# Side-chain replacements in an antibody Fv against an ASCH domain

Target, an ASCH domain-containing protein from Pseudonocardiaceae: MSPKSVGTIMKHRHERVVILKTGLRVHGADAVTIARLSTTRPADTVPCVEARTWYDGYWVRLDQVSTVKATELISAWTGPGKLPPEPLASAIARLEAQPDATG

Starting Fv: VH: QVQLVQSGAEVKKPGASVKVSCKASGYTFTQNDLNWMRQAPGQGLEWMGWIDPDDGDTKYADKFQGRVTFTLDTSISTAYMELSRLRSDDTAVYYCARIGPLSDTLDYWGQGTLVTVSS VL: DVVMTQSPLSLPVTLGQPASISCRSSQSLVDDEGNNYLHWYLQKPGQSPQLLIYKASKRFSGVPDRFSGSGSGTDFTLKISRVEAEDVGVYYCMQSKEEPITFGQGTKLEIK

Computed backbone of the complex, before any changes:
Amino acid sequence: MSPKSVGTIMKHRHERVVILKTGLRVHGADAVTIARLSTTRPADTVPCVEARTWYDGYWVRLDQVSTVKATELISAWTGPGKLPPEPLASAIARLEAQPDATG
Amino acid sequence: QVQLVQSGAEVKKPGASVKVSCKASGYTFTQNDLNWMRQAPGQGLEWMGWIDPDDGDTKYADKFQGRVTFTLDTSISTAYMELSRLRSDDTAVYYCARIGPLSDTLDYWGQGTLVTVSS
Amino acid sequence: DVVMTQSPLSLPVTLGQPASISCRSSQSLVDDEGNNYLHWYLQKPGQSPQLLIYKASKRFSGVPDRFSGSGSGTDFTLKISRVEAEDVGVYYCMQSKEEPITFGQGTKLEIK
């Protein structure tokens, strides 16, 4: 199976996720960083990025980010979706700026 | 303003092939998968499969595996469905529709293309 | 394949009266977040299908509020609170939880 790109929406353990980073390795296997997508607006204190289509919306949960083996991701049967470019860029930038960094 | 415009009606003989086009406008073509359905006269709707315009990945319903091919011309925001070895029971209106990314629903449909297969 | 069973298949209704259409799936359509991948479409005479309700209960853009959807898991209902002449056509439920996408047989709504 060809690897999916940053911004691709996949399933991981029954949850929708978006790939935020590729090209990683975990225990010698190809890995990606994912964030959970929620259909419910999180509490105001939860770091998230809102991604809207014009009739529907979802939230990229920046409090629910993990790095997993690429083989743990499953495509949806209807085909993978894509996060729109602006919320994707915002999610990546905010992930990189999160305060757990020593900078 | 999302619009899917399909090619015109076709009349074919058994054993021939047909290629239906679906031109998208009003959104970024690579952002939403396109699905193909058909509807025989007086009958219900039948799913044929999908294509991902971002990377060309496809899924075909088992019934059509080996007879249908989905392709793209991303330079003109157009998808194609080709059905080969046509039979009279392939007579139907063929539809393209896009999938909503989190809703998993066919939110916008083309106007349909009637394909008639007769001897 | 997930079998979608609609009832009734023919629904004559008096203008201004309510209508109700049932859809039952052979497998659960709900995910772990409580989303139901059951959707309702109207195909007016001579037209392509148009989305009415997605995820069991959410009205699509421009759909009048006299249309409502309910249900979860395997049993779903579409209701029209007051039928109007423009509501004539064939109603389909559709599931998108499992491959392949499957549709109900359709319910033909007509004014008696």
């Amino acid at each position: 199976m060809s690897p999916k790109s940053v911004g691709t929406i996949m399933k991981h353990r029954h949850e929708r996720v978006v790939i935020l980073k590729t090209g990683l390795r975990v225990h010698g296997a190809d890995a990606v960083t994912i964030a959970r997508l929620s259909t419910t607006r999180p509490a105001d204190t939860v770091p998230c990025v809102e991604a809207r289509t014009w009739y529907d919306g979802y939230w990229v949960r920046l409090d629910q980010v993990s790095t997993v083996k690429a083989t743990e991701l499953i495509s949806a049967w209807t085909g993978p979706g894509k996060l729109p470019p602006e919320p994707l860029a915002s999610a990546i930038a905010r992930l990189e700026a999160q305060p757990d960094a020593t900078g | 303003q999302v619009q899917l415009v399909q090619s015109g009606a076709e009349v074919k003989k058994p054993g021939a092939s047909v290629k239906v086009s679906c031109k998208a406008s009003g959104y970024t073509f690579t952002q939403n998968d396109l699905n193909w359905m058909r509807q025989a006269p007086g009958q219900g709707l039948e799913w044929m499969g999908w294509i991902d315009p971002d990377d060309g990945d496809t899924k075909y319903a088992d019934k059509f595996q080996g007879r249908v091919t989905f392709t793209l011309d991303t330079s003109i925001s157009t998808a194609y469905m080709e059905l080969s070895r046509l039979r009279s029971d392939d007579t139907a209106v063929y539809y393209c529709a896009r999938i909503g990314p989190l809703s998993d629903t066919l939110d916008y449909w083309g106007q349909g293309t009637l394909v008639t297969v007769s001897s | 394949d997930v079998v979608m069973t609609q009832s009734p298949l023919s629904l004559p209704v008096t203008l201004g009266q309510p209508a109700s259409i049932s859809c039952r799936s052979s497998q659960s359509l709900v995910d772990d977040e409580g989303n139901n991948y059951l959707h309702w479409y109207l195909q007016k005479p001579g037209q392509s299908p148009q989305l009415l309700i997605y995820k069991a209960s959410k009205r699509f853009s421009g759909v009048p509020d006299r249309f409502s959807g309910s249900g979860s898991g395997t049993d779903f209902t579409l209701k029209i609170s007051r039928v109007e002449a423009e509501d004539v056509g064939v109603y389909y439920c559709m599931q998108s939880k499992e491959e392949p996408i499957t549709f109900g047989q359709g319910t033909k709504l007509e004014i008696k």

The site centred on the target loop from S75 to P84, together with W54, Y55, D56 and the basic residues K4, R16 and R36. Binder residues carry H: or L: for the heavy or light chain, target residues carry no prefix, and each chain is numbered sequentially. All structures and binding effects were computed, and experiments might show otherwise.

## 1. H:Q31 and L:E98

The first candidate combined Q to D at position H:31 with E to T at position L:98. The glutamine had rested against K82, and the glutamate had grazed W77. On this prediction, the pair would make binding far weaker. No reliable pose emerged to explain why.

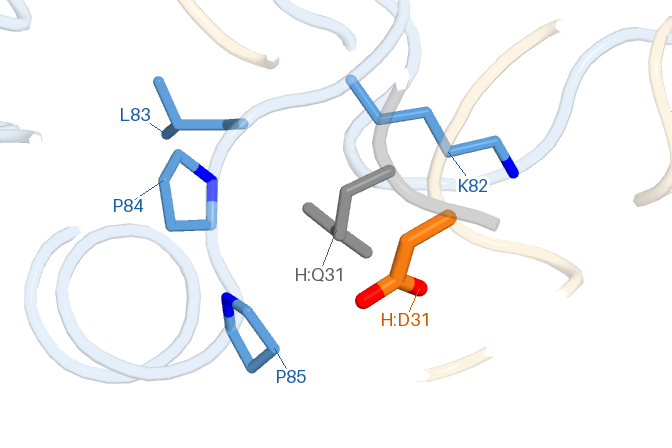
Q to D at position H:31 near K82 and L83, with the old side chain gray, the new one orange and target residues blue. The close-ups each come from a single predicted structure, whose polar contacts are dashed; the discussion ignores those that don't recur across predictions.

## 2. L:S96

S to D at position L:96 replaced a serine that touched W77 and hydrogen-bonded to it through the binder backbone. Predicted affinity fell sharply. The complex could not be placed with confidence, though a charge beside the indole ring may have been costly.

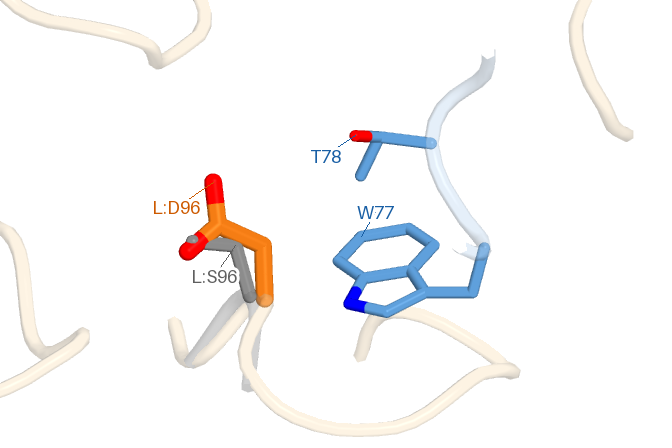
S to D at position L:96 beside W77 and T78, with the variant laid onto the earlier pose.

## 3. H:G100

G to E at position H:100 altered a CDR-H3 glycine that had brushed Y55. Modelled engagement improved greatly, making this the best design so far. The glutamate only grazed T53, but H:Q31 gained a backbone hydrogen bond with K82, H:N35 bonded to the T78 backbone, and H:D54 formed a salt bridge with K82. The benefit was probably indirect, through better seating of neighbouring loops.

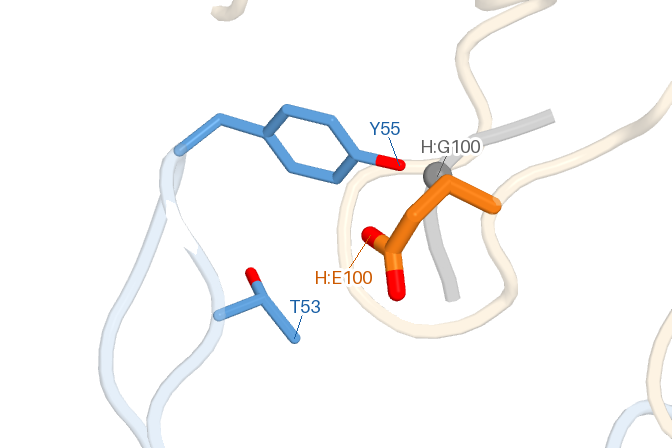
G to E at position H:100, with T53 and Y55.

## 4. L:F60

F to T at position L:60 removed a ring lying against W54. Binding was predicted to be about the same, and the phenylalanine stayed. Threonine still touched W54, now joined by L:L51, suggesting that the ring was dispensable.

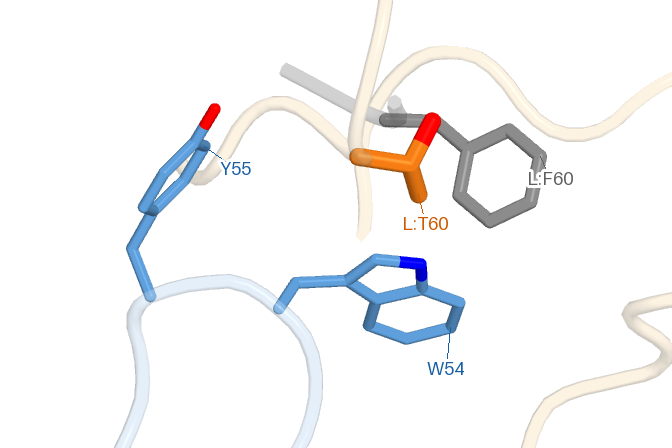
F to T at position L:60, with W54 and Y55.

## 5. L:E33 and L:Y54

E to L at position L:33 accompanied Y to V at position L:54. The glutamate had formed a salt bridge with R36 and hydrogen bonds to S38, T39 and T40; the framework tyrosine had touched D56 and bonded to the Y55 backbone. The candidate showed a large predicted affinity loss. Leucine scarcely reached R36, while valine lay against W54 and Y55. Losing the polar network was a plausible cause, although neither replacement was tested alone.

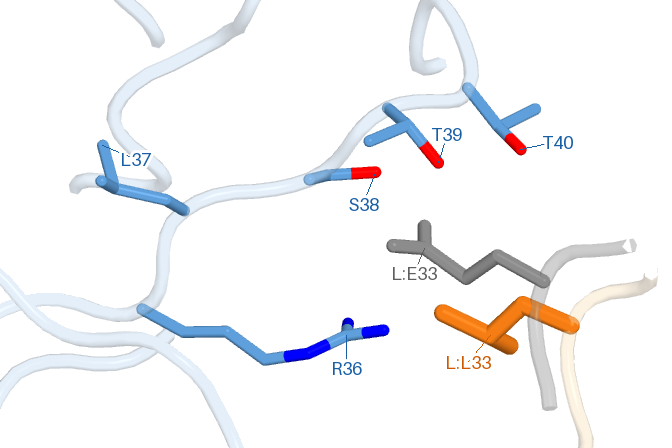
E to L at position L:33, with R36 through T40.

## 6. H:D33 and H:I99

D to S at position H:33 came with I to V at position H:99. The aspartate had contacted G79 and P80, and the isoleucine T78. Computed engagement improved, and both replacements were carried forward. Those contacts persisted, and serine added hydrogen bonds to the P80 backbone through its own backbone and hydroxyl. A small neutral residue may have suited this uncharged stretch, though valine could also have contributed.

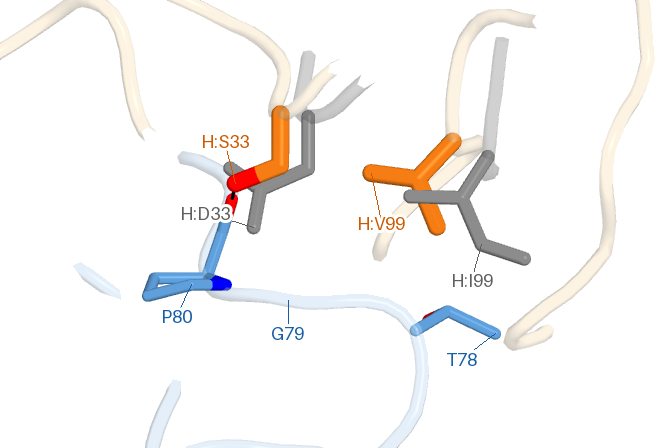
D to S at position H:33 and I to V at position H:99, with T78, G79 and P80.

## 7. L:E33 and L:K58

E to L at position L:33 was now paired with K to H at position L:58. The glutamate had engaged R36 and S38 through T40, and the lysine had formed a salt bridge with D56. The prediction was for weaker binding. Leucine lay against E15 instead, and histidine found no lasting partner. Both salt bridges disappeared, probably outweighing a new one between H:D104 and K11.

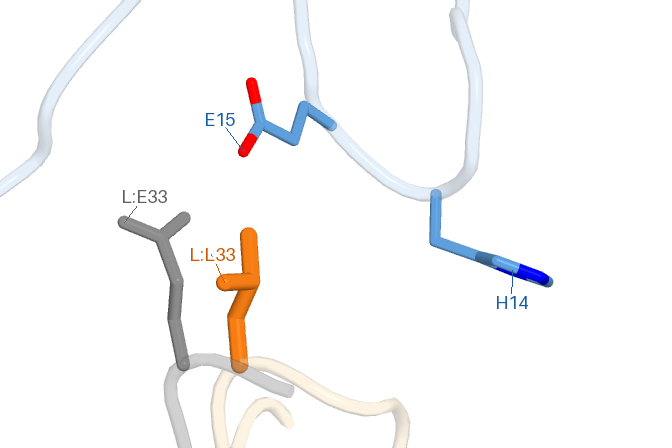
E to L at position L:33 near H14 and E15, with the old binder laid onto the new pose.

## 8. H:S33

S to A at position H:33 removed the hydroxyl bonded to the P80 backbone. Predicted affinity held level, and serine was retained. Alanine preserved the backbone hydrogen bond and the fit against G79 and P80, so the hydroxyl apparently added little.

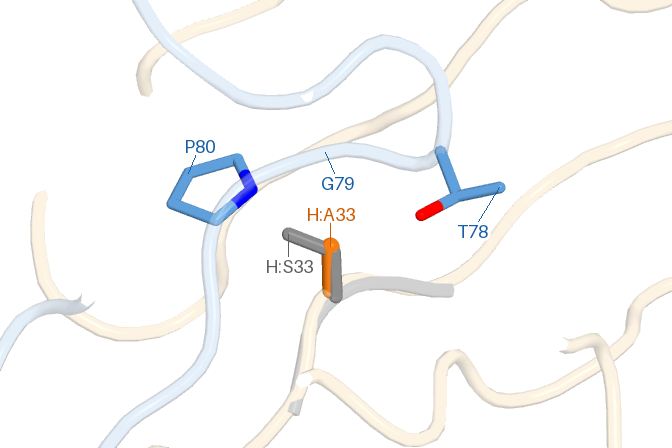
S to A at position H:33, with T78, G79 and P80.

## 9. L:E98 and L:E99

This candidate joined E to N at position L:98 with E to D at position L:99. The former glutamate had skimmed W77, and the latter had rested against it. Modelled engagement improved, and the pair entered the best design so far. The W77 contacts were much as before, and H:D104 lost its salt bridge with R16, so the contacts did not explain the gain.

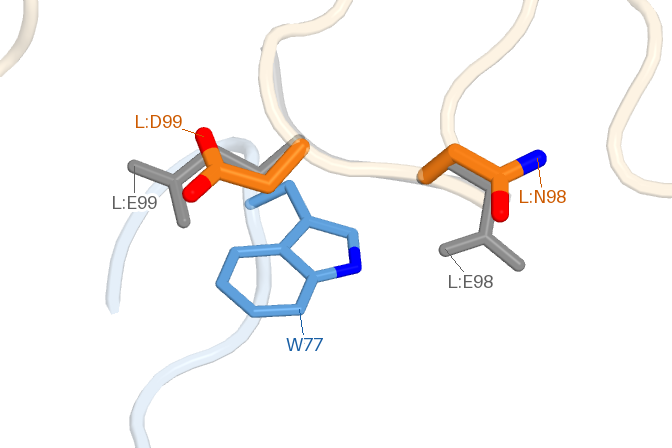
E to N at position L:98 and E to D at position L:99, with W77.

## 10. L:Y54

Y to N at position L:54 replaced a ring that by now touched W54 and D56. On this prediction, binding would be little different, so tyrosine remained. Asparagine and L:F60 both met Y55, perhaps offsetting the contacts that H:E100 lost with T53 and W54.

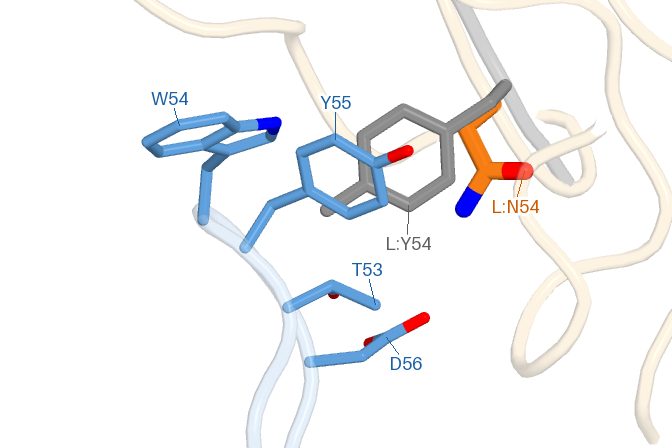
Y to N at position L:54, with T53 through D56.

## 11. H:D57 and H:L102

D to E at position H:57 accompanied L to F at position H:102. The aspartate had paired with K4, and the leucine had lain against I9, T53 and Y58. Predicted affinity was similar, and neither replacement was kept. Glutamate preserved the salt bridge, while phenylalanine also reached A51, L83 and P84. H:E100 lost contact with T53 and W54, possibly cancelling any benefit.

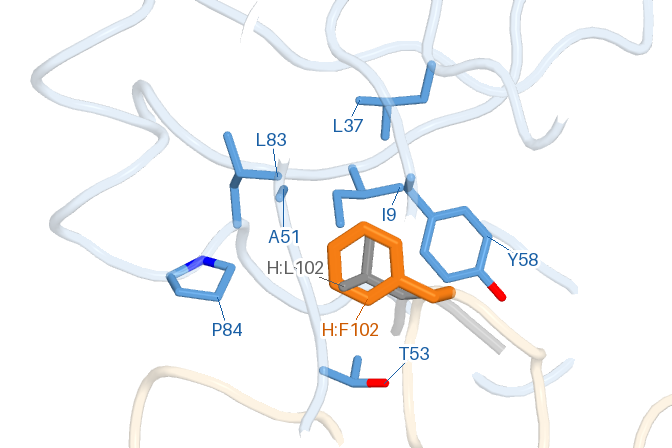
L to F at position H:102, with I9, A51, T53, Y58, L83 and P84.

## 12. L:N98

N to F at position L:98 enlarged a residue at the edge of W77. Computed engagement was comparable to that of the best design so far, which kept its asparagine. Phenylalanine likewise only grazed W77. Such tolerance hinted that the first candidate had suffered more from its H:31 replacement.

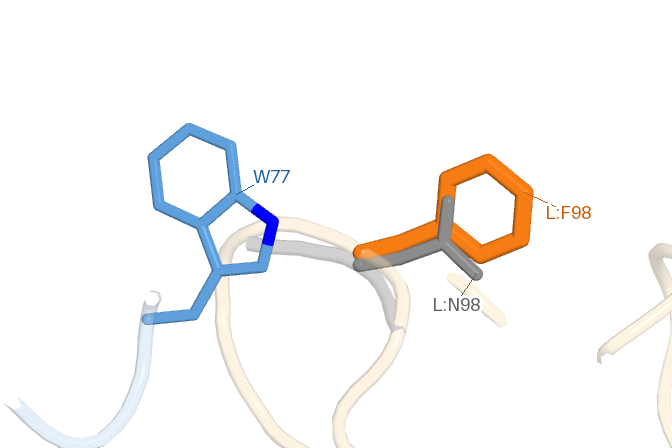
N to F at position L:98, with W77.

## 13. L:K97 and L:I101

K to F at position L:97 came with I to L at position L:101. The lysine backbone had hydrogen-bonded to W77, and the isoleucine had touched W77 and T78. Binding was predicted to change little, and the pair was set aside. These contacts survived, plausibly because the hydrogen bond needed no particular side chain and leucine resembles isoleucine.

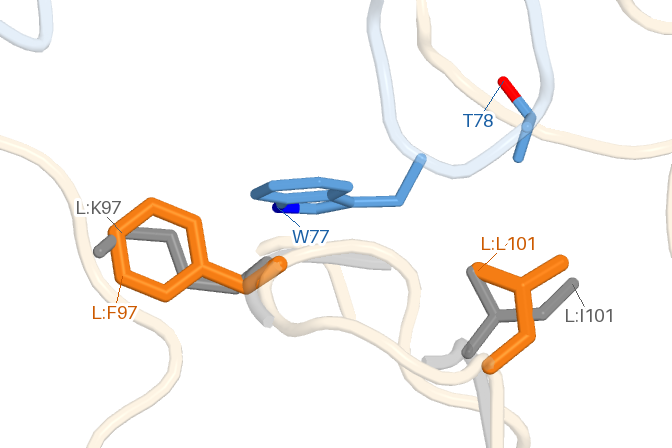
K to F at position L:97 and I to L at position L:101, with W77 and T78.

## 14. L:K55

K to M at position L:55 replaced a lysine that formed a salt bridge with D56 and a hydrogen bond to Y58. Predicted affinity was essentially unchanged, and lysine stayed. Methionine merely brushed Y58, but new hydrogen bonds from L:Y54 to D56 and H:D104 to T78 may have compensated.

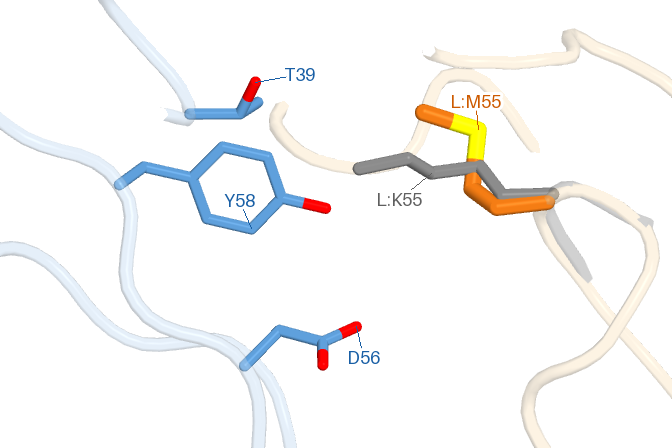
K to M at position L:55, with T39, D56 and Y58.

## 15. H:W50 and H:D52

W to L at position H:50 was combined with D to I at position H:52. The tryptophan had covered S75 and T78 through P80 and bonded to the W77 backbone; the aspartate had paired with K4 and touched P80. Modelled engagement was reduced, and the candidate was dropped. Leucine reached only T78 and G79, and isoleucine only P80. Reduced loop coverage, lost polar bonds or both probably accounted for the decline.

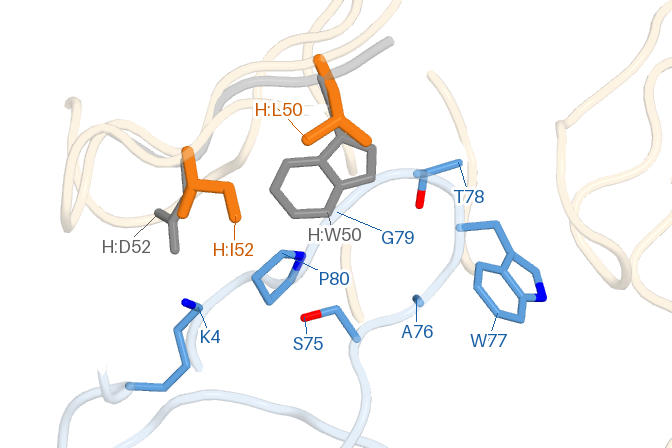
W to L at position H:50 and D to I at position H:52, with K4 and S75 through P80.

## 16. H:L102

L to F at position H:102 was tested alone, replacing the leucine against I9, T53 and Y58. Predicted affinity remained comparable, and leucine was kept. The ring additionally reached L37, L83 and P84, but the backbone hydrogen bond to Y58 was lost, as was the bond from H:E100 to T53. Extra packing again seemed to be traded against polar contacts.

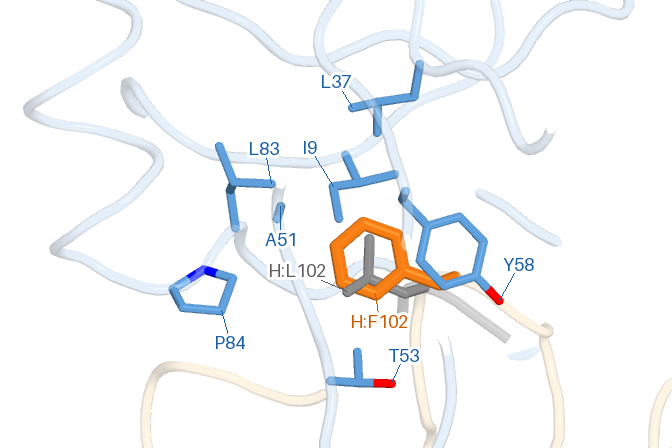
L to F at position H:102, with I9, L37, T53, Y58, L83 and P84.

## The best design and what the target favored

The best design overall carried H:S33, H:V99, H:E100, L:N98 and L:D99, and was predicted to bind far better than the start.

Final Fv: VH: QVQLVQSGAEVKKPGASVKVSCKASGYTFTQNSLNWMRQAPGQGLEWMGWIDPDDGDTKYADKFQGRVTFTLDTSISTAYMELSRLRSDDTAVYYCARVEPLSDTLDYWGQGTLVTVSS VL: DVVMTQSPLSLPVTLGQPASISCRSSQSLVDDEGNNYLHWYLQKPGQSPQLLIYKASKRFSGVPDRFSGSGSGTDFTLKISRVEAEDVGVYYCMQSKNDPITFGQGTKLEIK

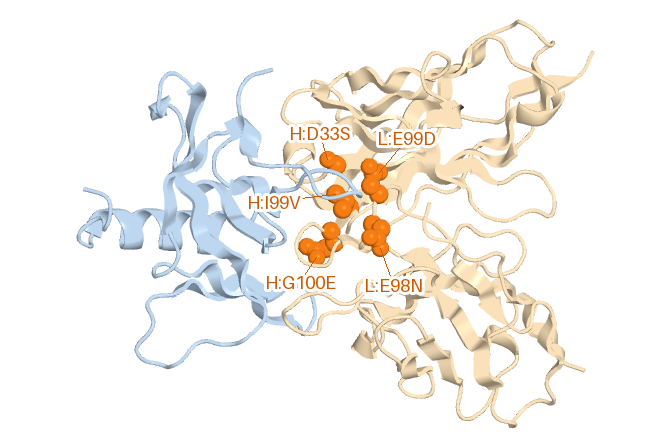
The final complex, with the target pale blue, the binder pale orange and side chains that differ from the start as orange spheres.

The predictions favored a close fit along W77 through K82, with a large aromatic at H:50, a small neutral residue at H:33, and aliphatic side chains at H:99 and L:101. Glutamate over glycine at H:100 gave the only gain traced to a single replacement, while L:N98 and L:D99 were favored as a pair. Complementary charges surrounded this core: CDR-H2 acids faced K4 and K82, L:E33 faced R36, and L:K58 faced D56.

The predictions argued against aspartate at L:96 and, on paired evidence only, against aspartate at H:31 or aliphatic replacements at L:33, H:50 and H:52. Extra aromatic bulk at H:102 or L:98 brought no predicted advantage.